# Design review: a minibinder against a Bacillales PRD domain

A phenylalanine sits among aliphatic side chains on one helical face of the target, a PRD domain-containing protein from Bacillales. Glutamates, histidines, arginines and a proline-bearing loop fill out much of the surrounding site.

Target sequence: MHMIEEIVREVAGPADENMSEYSECKRLMRMIESEMREKKIDIPRDRWLAICAHLLAFVRRMASGEKLPQVEAELFEEIHPEMLSLSSRVLFGEETCSQEDGTEVFLLAVHFEAIRANQGK

Starting binder, 63 residues: QNFFKKGSAIGKILDAAQKGDEKAFLRYMKEAMGEKAEDESLEEIRKKYHEIFEQVQSVFRNQ

Modelled complex:
């Protein structure tokens, strides 16, 4: 019934349901699901698995204070602005993120571009 | 399927990541950085971007 909970359990294994990392990951996935449903974009199960693994790593980086290296702004120029905005909203609750958080926004947006491209064909 | 223009910087980077070709990925990443990357050693570039390579590669792992 609750696909997102099944995906998180598969990726993370058995876990305490009150663990904050898993709860935060589920929240982010529900935001993605809601936004993509609004756009009429279906997310295949294998893509959900990849996104879940990515989001758990993101949540853990935020908890530990670890920062990914910055990527050049040139790479953002070819990503659809709506996918960058969606990524920023999901991860940080803002239409645009700070420069130091750009790599996180970029990486999730690449997942969204892959979903969008598969949907279009 | 590559959804970016084939000759573009991001298209080359994603194609290299999809193929698992880290050497090509790092070269294209350095090209995207332009002249500012000319002073960096190969080891510095690998240290900087290896994790990004793995993250981008994982986008395509289950396709």
């Amino acid at each position: 019934m609750h696909m997102i909970e099944e995906i998180v359990r598969e990726v993370a294994g058995p876990a305490d349901e009150n663990m904050s990392e898993y709860s935060e990951c589920k929240r982010l996935m529900r935001m993605i699901e809601s936004e993509m449903r609004e756009k009429k974009i279906d997310i295949p199960r294998d893509r959900w698995l990849a996104i879940c693994a990515h989001l758990l790593a993101f949540v853990r980086r935020m908890a530990s204070g670890e920062k990914l290296p910055q990527v050049e702004a040139e790479l953002f120029e070819e990503i659809h602005p709506e996918m960058l905005s969606l990524s920023s909203r999901v991860l940080f609750g803002e239409e645009t993120c700070s420069q130091e958080d750009g790599t996180e926004v970029f990486l999730l947006a690449v997942h969204f571009e892959a979903i969008r491209a598969n949907q279009g064909k | 399927q590559n959804f970016f223009k084939k000759g573009s910087a991001i298209g080359k980077i994603l194609d290299a990541a999809q193929k698992g070709d880290e050497k090509a990925f790092l070269r294209y990443m350095k090209e995207a950085m332009g002249e500012k990357a000319e002073d960096e050693s190969l080891e510095e570039i690998r240290k900087k971007y290896h994790e990004i390579f793995e993250q981008v590669q994982s986008v395509f792992r289950n396709q």

All structures and effects on binding described here came from computation, and none was measured in an experiment.

In the starting model, the binder's first helix lay against target Phe106, Leu75 and Ile79, its second reached target Glu72, and its third ran from target Pro69 to Arg47. Each mutant was compared with the parent sequence, meaning the best design at that point.

## Helix 3 and the chain ends

Owing to Ser58Leu, the complex was predicted to strengthen greatly. Serine, on helix 3, had only grazed target Ala50, whereas leucine rested on target Ala53 and His54. The larger nonpolar side chain probably covered surface that serine left open. Elsewhere, binder Phe3 gained target Val110 and binder Ala9 gained target Glu74, while binder Ser8 lost its hydrogen bond to target Glu78. This mutant became the parent sequence.

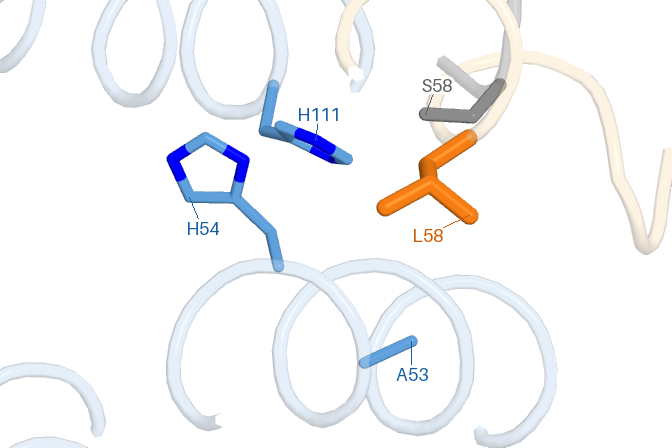
Ser58Leu is shown near target Ala53, His54 and His111, with the old side chain gray, the new one orange and target residues blue. Here and below, any dashes link polar atoms that lie close in one sampled model; the text follows the consensus of the predictions, so the two can differ.

The mutant combining Phe4Met and Met33Ile had far lower predicted affinity than the parent sequence and was dropped. Phe4, in the N-terminal loop, had lain against target Glu78, Ile79 and Glu113, but methionine found no lasting partner. Helix 1 also lost contacts with target Glu74, Leu75 and Ile79. Position 33 still touched target Glu72, so the missing ring seemed the likelier cause, although neither mutation was tested alone.

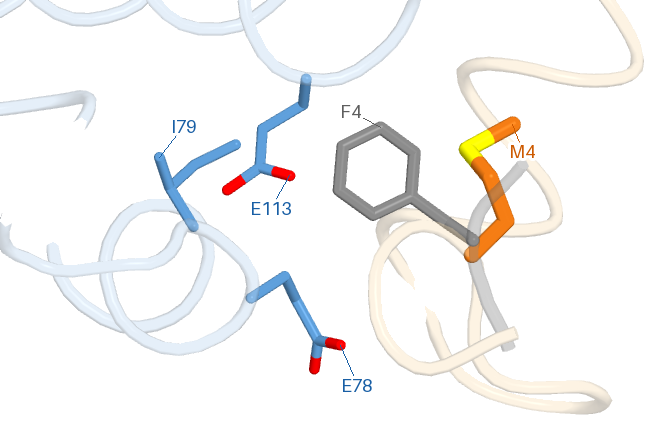
Phe4Met is shown with target Glu78, Ile79 and Glu113.

For the Gln63Lys mutant, computed affinity fell. The binder's terminal glutamine had brushed target Asp46 and Arg47, and lysine held neither. Binder Asn62 also left target Asp46, and binder Phe3 left target Val110. A positive charge near the arginine may have unsettled the tail. Glutamine was retained.

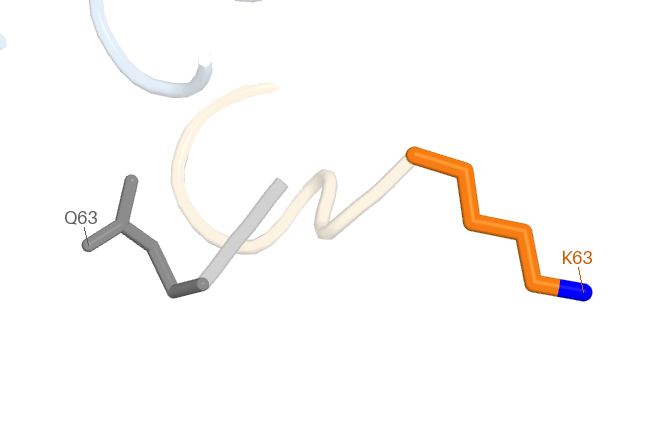
Gln63Lys is shown with the old binder laid onto the new pose and no target residue near enough to draw.

In the Gln55His mutant, modelled recognition of the target was far poorer. Glutamine, on helix 3, had hydrogen-bonded to target His54 while lying against target Arg61 and Leu107. With histidine, the binder could not be placed reliably. A rigid ring may have been unable to reproduce the reach and bonding geometry of the flexible amide, and Gln55 stayed.

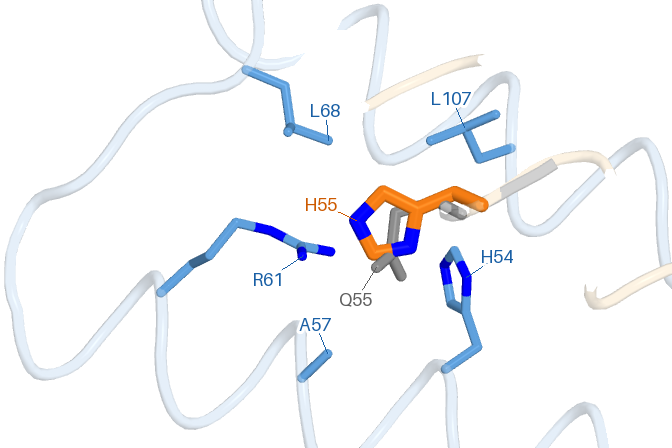
Gln55His is shown with target His54, Ala57, Arg61, Leu68 and Leu107.

## Around the target's Leu68–Glu72 loop and neighboring helices

According to the calculations, Ala9His with Met33Arg appeared neutral for binding. On helix 1, histidine traded alanine's contact with target Glu74 for Leu75 and Glu78, including a backbone hydrogen bond to the latter. On helix 2, arginine added a salt bridge to target Glu72. Binder Phe4, however, lost target Glu78, and binder Tyr49 lost target Pro69. The gains and losses may have cancelled, and neither mutation was kept.

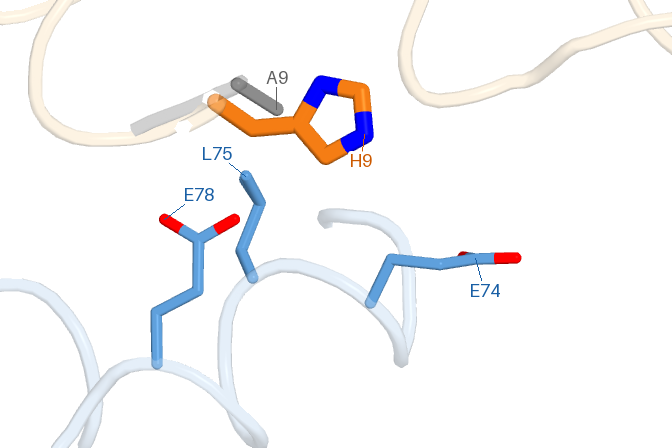
Ala9His is shown with target Glu74, Leu75 and Glu78.

With Ile52Val and Val56Leu together on helix 3, the modelled complex strengthened. The smaller Val52 kept target Pro69 but gave up Thr103. Position 56, previously just within reach of target Leu107, now settled against both Leu107 and Val110. Leucine's extra length plausibly suited this hydrophobic patch, though the gain could be assigned only to the pair. Both mutations entered the parent sequence.

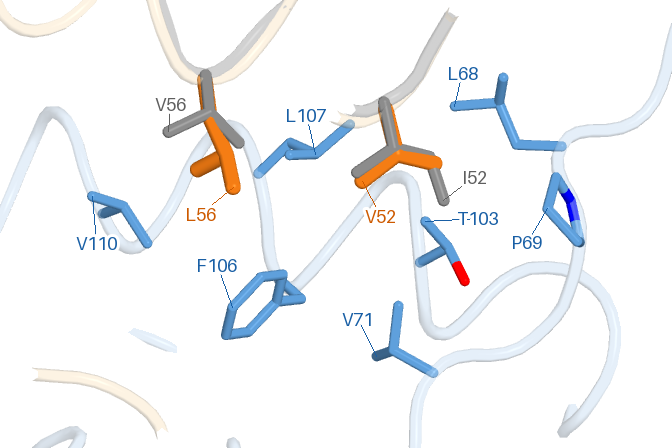
Ile52Val and Val56Leu are shown with target Leu68, Pro69, Val71, Thr103, Phe106, Leu107 and Val110.

The mutant carrying Lys36Ala and Glu51Thr had a predicted affinity similar to that of the parent sequence. It lost the salt bridges from binder loop residue Lys36 to target Glu72 and from helix 3 residue Glu51 to target Arg61. Threonine still touched target Leu68, and binder Gln55 gained a hydrogen bond to target Arg61 and packing against His54. Either the bridges contributed little, as is common near solvent, or the new contacts compensated. The parent sequence was unchanged.

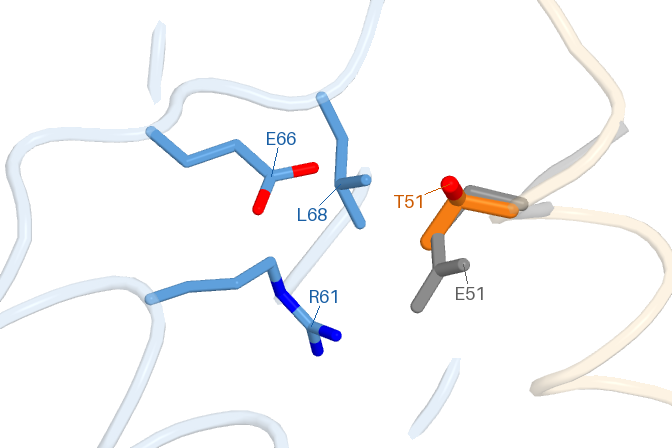
Glu51Thr is shown with target Arg61, Glu66 and Leu68.

For the mutant with Met29Leu and Val59His, expected affinity fell steeply, and both were discarded. Met29 on helix 2 had touched target Val71 and Leu75. Val59 on helix 3 had nestled against target Val110 and His111, with a backbone hydrogen bond to Arg47. No trustworthy binding arrangement emerged for the mutant. A polar ring may have fitted poorly in valine's place, but the change at position 29 could also have mattered.

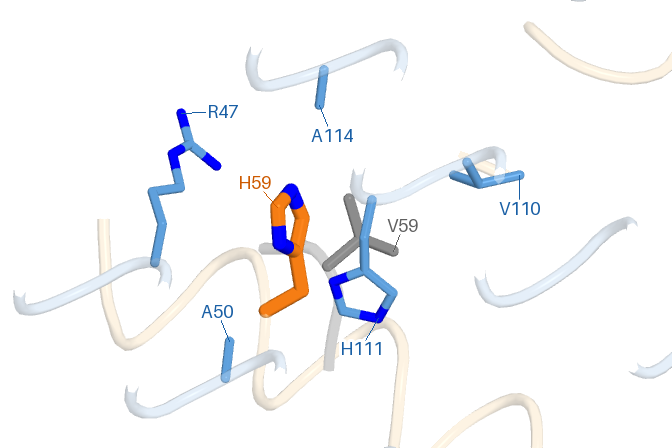
Val59His is shown with target Arg47, Ala50, Val110, His111 and Ala114.

In the Tyr49Arg mutant, predicted recognition was much poorer. This helix 3 tyrosine had leaned on target Pro69 and hydrogen-bonded to the backbone of target Gln70. Arginine made no persistent contact, and binder Met29 and Ala32 lost target Val71 and Glu72, respectively. Aromatic rings pack well against proline, so tyrosine probably secured this loop in a way that a flexible, charged chain could not. Tyr49 remained.

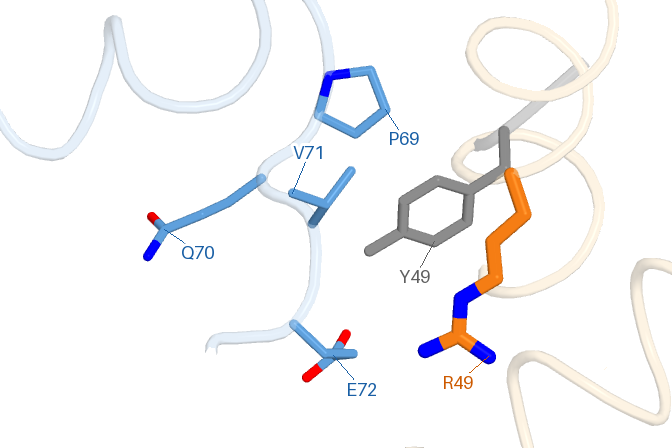
Tyr49Arg is shown with target Pro69, Gln70, Val71 and Glu72.

## The face around target Phe106 and Val110

In the calculations, Ile10Tyr with Leu58Lys appeared to compromise binding severely. Ile10 on helix 1 had sat among target Leu75, Glu78, Ile79 and Phe106, while Leu58 had covered target Ala53 and His54. The mutant's placement was too uncertain for its contacts to be read. Crowding by tyrosine and burial of lysine's charge were both plausible causes, and neither mutation was carried forward.

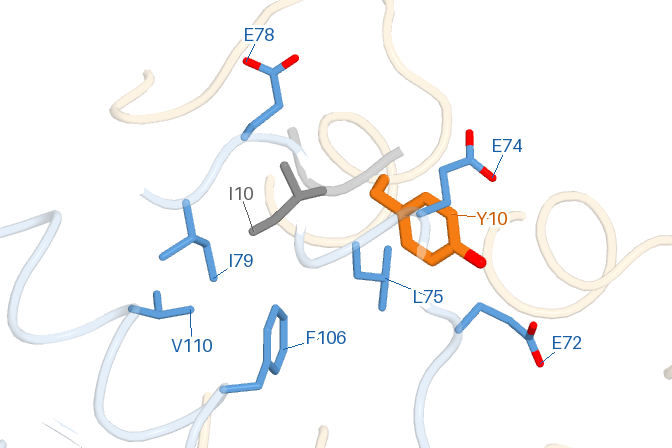
Ile10Tyr is shown with the mutant laid onto the earlier design's pose, beside target Glu72, Glu74, Leu75, Glu78, Ile79, Phe106 and Val110.

Owing to Ile10Leu and Leu26Ala, the complex was predicted to strengthen. Leu10 kept target Ile79 and Phe106 but released Leu75 and Glu78, and binder Ser8 regained its hydrogen bond to target Glu78. Position 26, on helix 2, had no stable target contact in either form. Binder Ala32 and Asn62 lost target Glu72 and Asp46, respectively, so the contacts did not readily explain the gain. Both mutations joined the parent sequence.

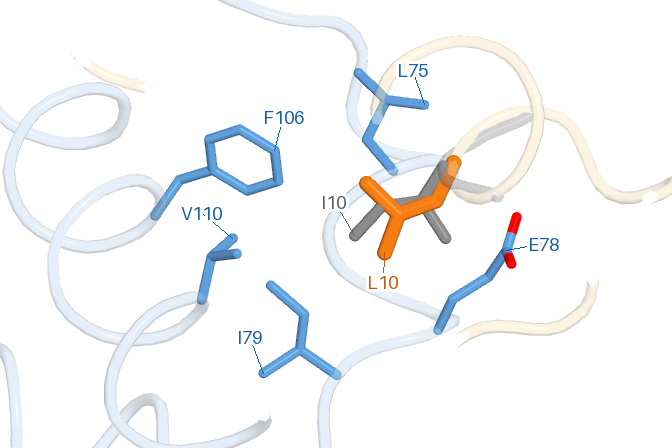
Ile10Leu is shown with target Leu75, Glu78, Ile79, Phe106 and Val110.

Mutant Phe3Ile had about the same computed affinity as the parent sequence. The loop phenylalanine had spanned target Val110, Glu113, Ala114 and Ala117, whereas isoleucine touched Glu78 and Glu113. Binder Phe4 also picked up target Glu113, suggesting that the loop could rearrange to compensate. The mutation was not adopted.

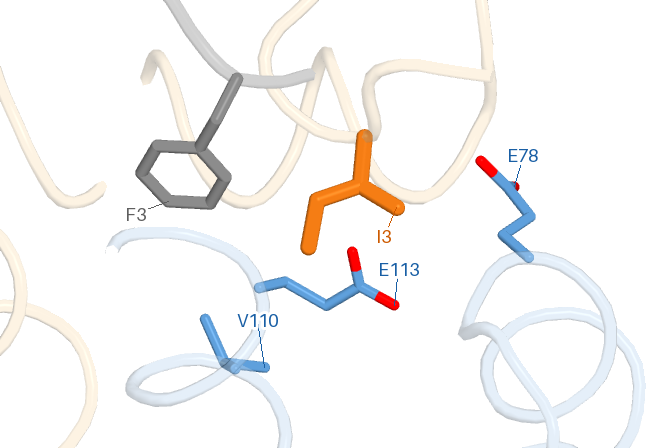
Phe3Ile is shown with the old binder laid onto the new pose, beside target Glu78, Val110 and Glu113.

For the mutant pairing Ala9Met with Leu56Tyr, predicted affinity dropped sharply. Position 9 shifted from target Glu74 to Leu75, and position 56 kept target Leu107 but exchanged Val110 for Phe106. Binder Glu51 also came close to the like-charged target Glu66. The bulky tyrosine may have displaced helix 3, although methionine's share was unresolved. The pair was set aside.

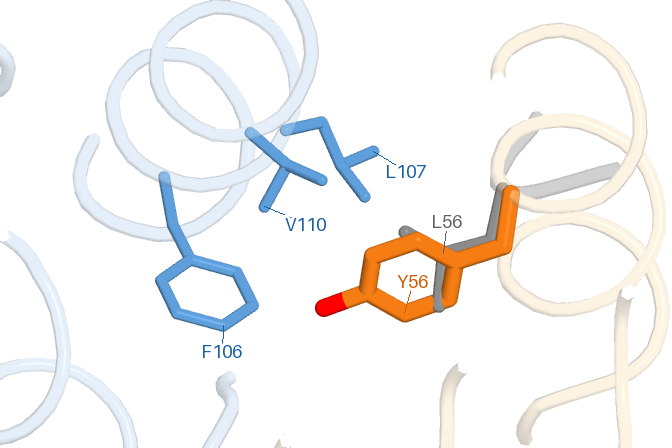
Leu56Tyr is shown with target Phe106, Leu107 and Val110.

## The target helix from Arg47 to Arg61

In the mutant bearing Ala9Met and Gln55Asp, modelled recognition was poorer. Met9 touched target Glu74 and Leu75 and made a backbone hydrogen bond to Glu78. Asp55 preserved the hydrogen bond to target His54 and the contact with Leu107, and formed a salt bridge with Arg61. These favorable-looking contacts did not account for the decline, though stripping water from a carboxylate may have cost more than the bridge returned. Neither mutation was retained.

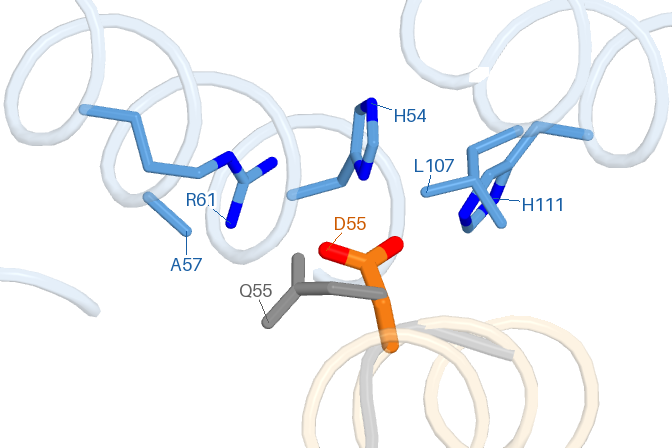
Gln55Asp is shown with target His54, Ala57, Arg61, Leu107 and His111.

As modelled, Ala32Lys with Val59Trp appeared to compromise binding. On helix 2, alanine had scarcely reached target Glu72 and Glu74, while lysine lay against both and formed a salt bridge with Glu74. Tryptophan kept the backbone hydrogen bond to target Arg47 and spread across Arg47, His111, Ala114 and Ile115. However, both position 59 and binder Phe3 lost target Val110, which may have outweighed the additions. The parent sequence stood.

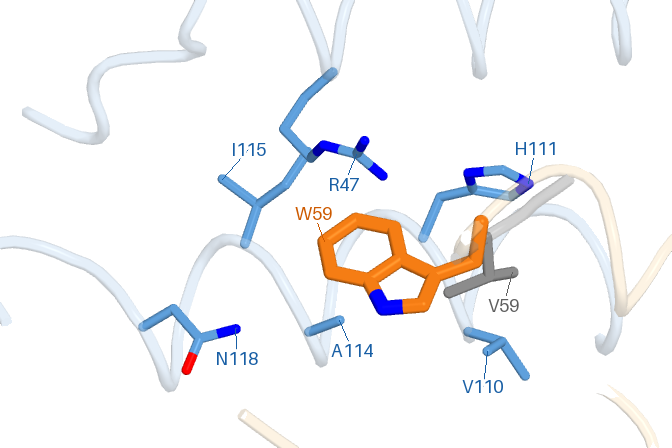
Val59Trp is shown with target Arg47, Val110, His111, Ala114, Ile115 and Asn118.

With Gly11Asp and Leu58Trp, the complex was expected to weaken. Glycine on helix 1 had skimmed target Glu78, whereas aspartate had no regular partner, perhaps because the like charges repelled. Tryptophan kept target Ala53 but lost His54, suggesting a poorer fit than leucine. Binder Phe4 gained target Glu78, Ile79 and Glu113 as binder Phe3 lost target Val110. This pair was also left out.

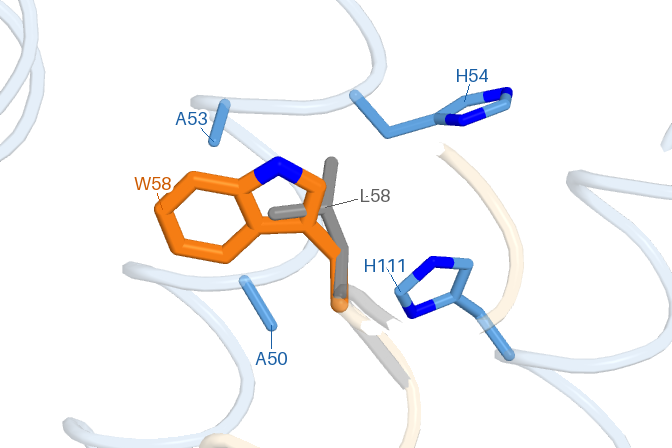
Leu58Trp is shown with target Ala50, Ala53, His54 and His111.

## The whole interface

The best design carried Ile10Leu, Leu26Ala, Ile52Val, Val56Leu and Ser58Leu. Its predicted binding was far better than that of the starting binder, and its interface was modelled with confidence.

Final sequence: QNFFKKGSALGKILDAAQKGDEKAFARYMKEAMGEKAEDESLEEIRKKYHEVFEQLQLVFRNQ

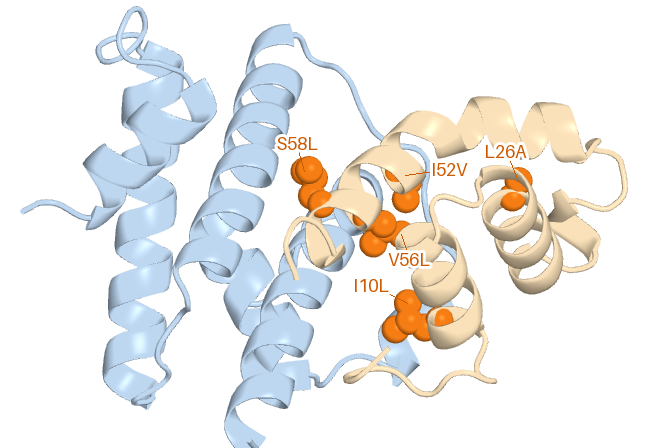
The final complex is shown with the target pale blue, the binder pale orange and the side chains that differ from the start as orange spheres.

The predictions favored medium-sized aliphatic side chains on the target's nonpolar patches. The clearest case was binder Leu58 against target Ala53 and His54. Binder Leu56 against target Leu107 and Val110, Leu10 against target Ile79 and Phe106, and Val59 against target Val110 and His111 fitted the same pattern, though that evidence came from paired mutations. Single mutations supported keeping binder Tyr49, with its ring and hydrogen bond at the target's Pro69 loop, the neutral amide of Gln55 at target His54, and glutamine at the C terminus.

The predictions disfavored arginine at binder position 49, histidine at 55 and lysine at 63. With less certainty about the cause, they also went against mutants that placed aromatic rings at 10, 56, 58 or 59, put a charge at 55 or 58, or removed the ring at 4. Binder position 3 tolerated isoleucine, and mutants with added salt bridges brought no predicted gain. Overall, the models favored a close nonpolar fit and well-placed neutral hydrogen bonds over extra bulk or charge.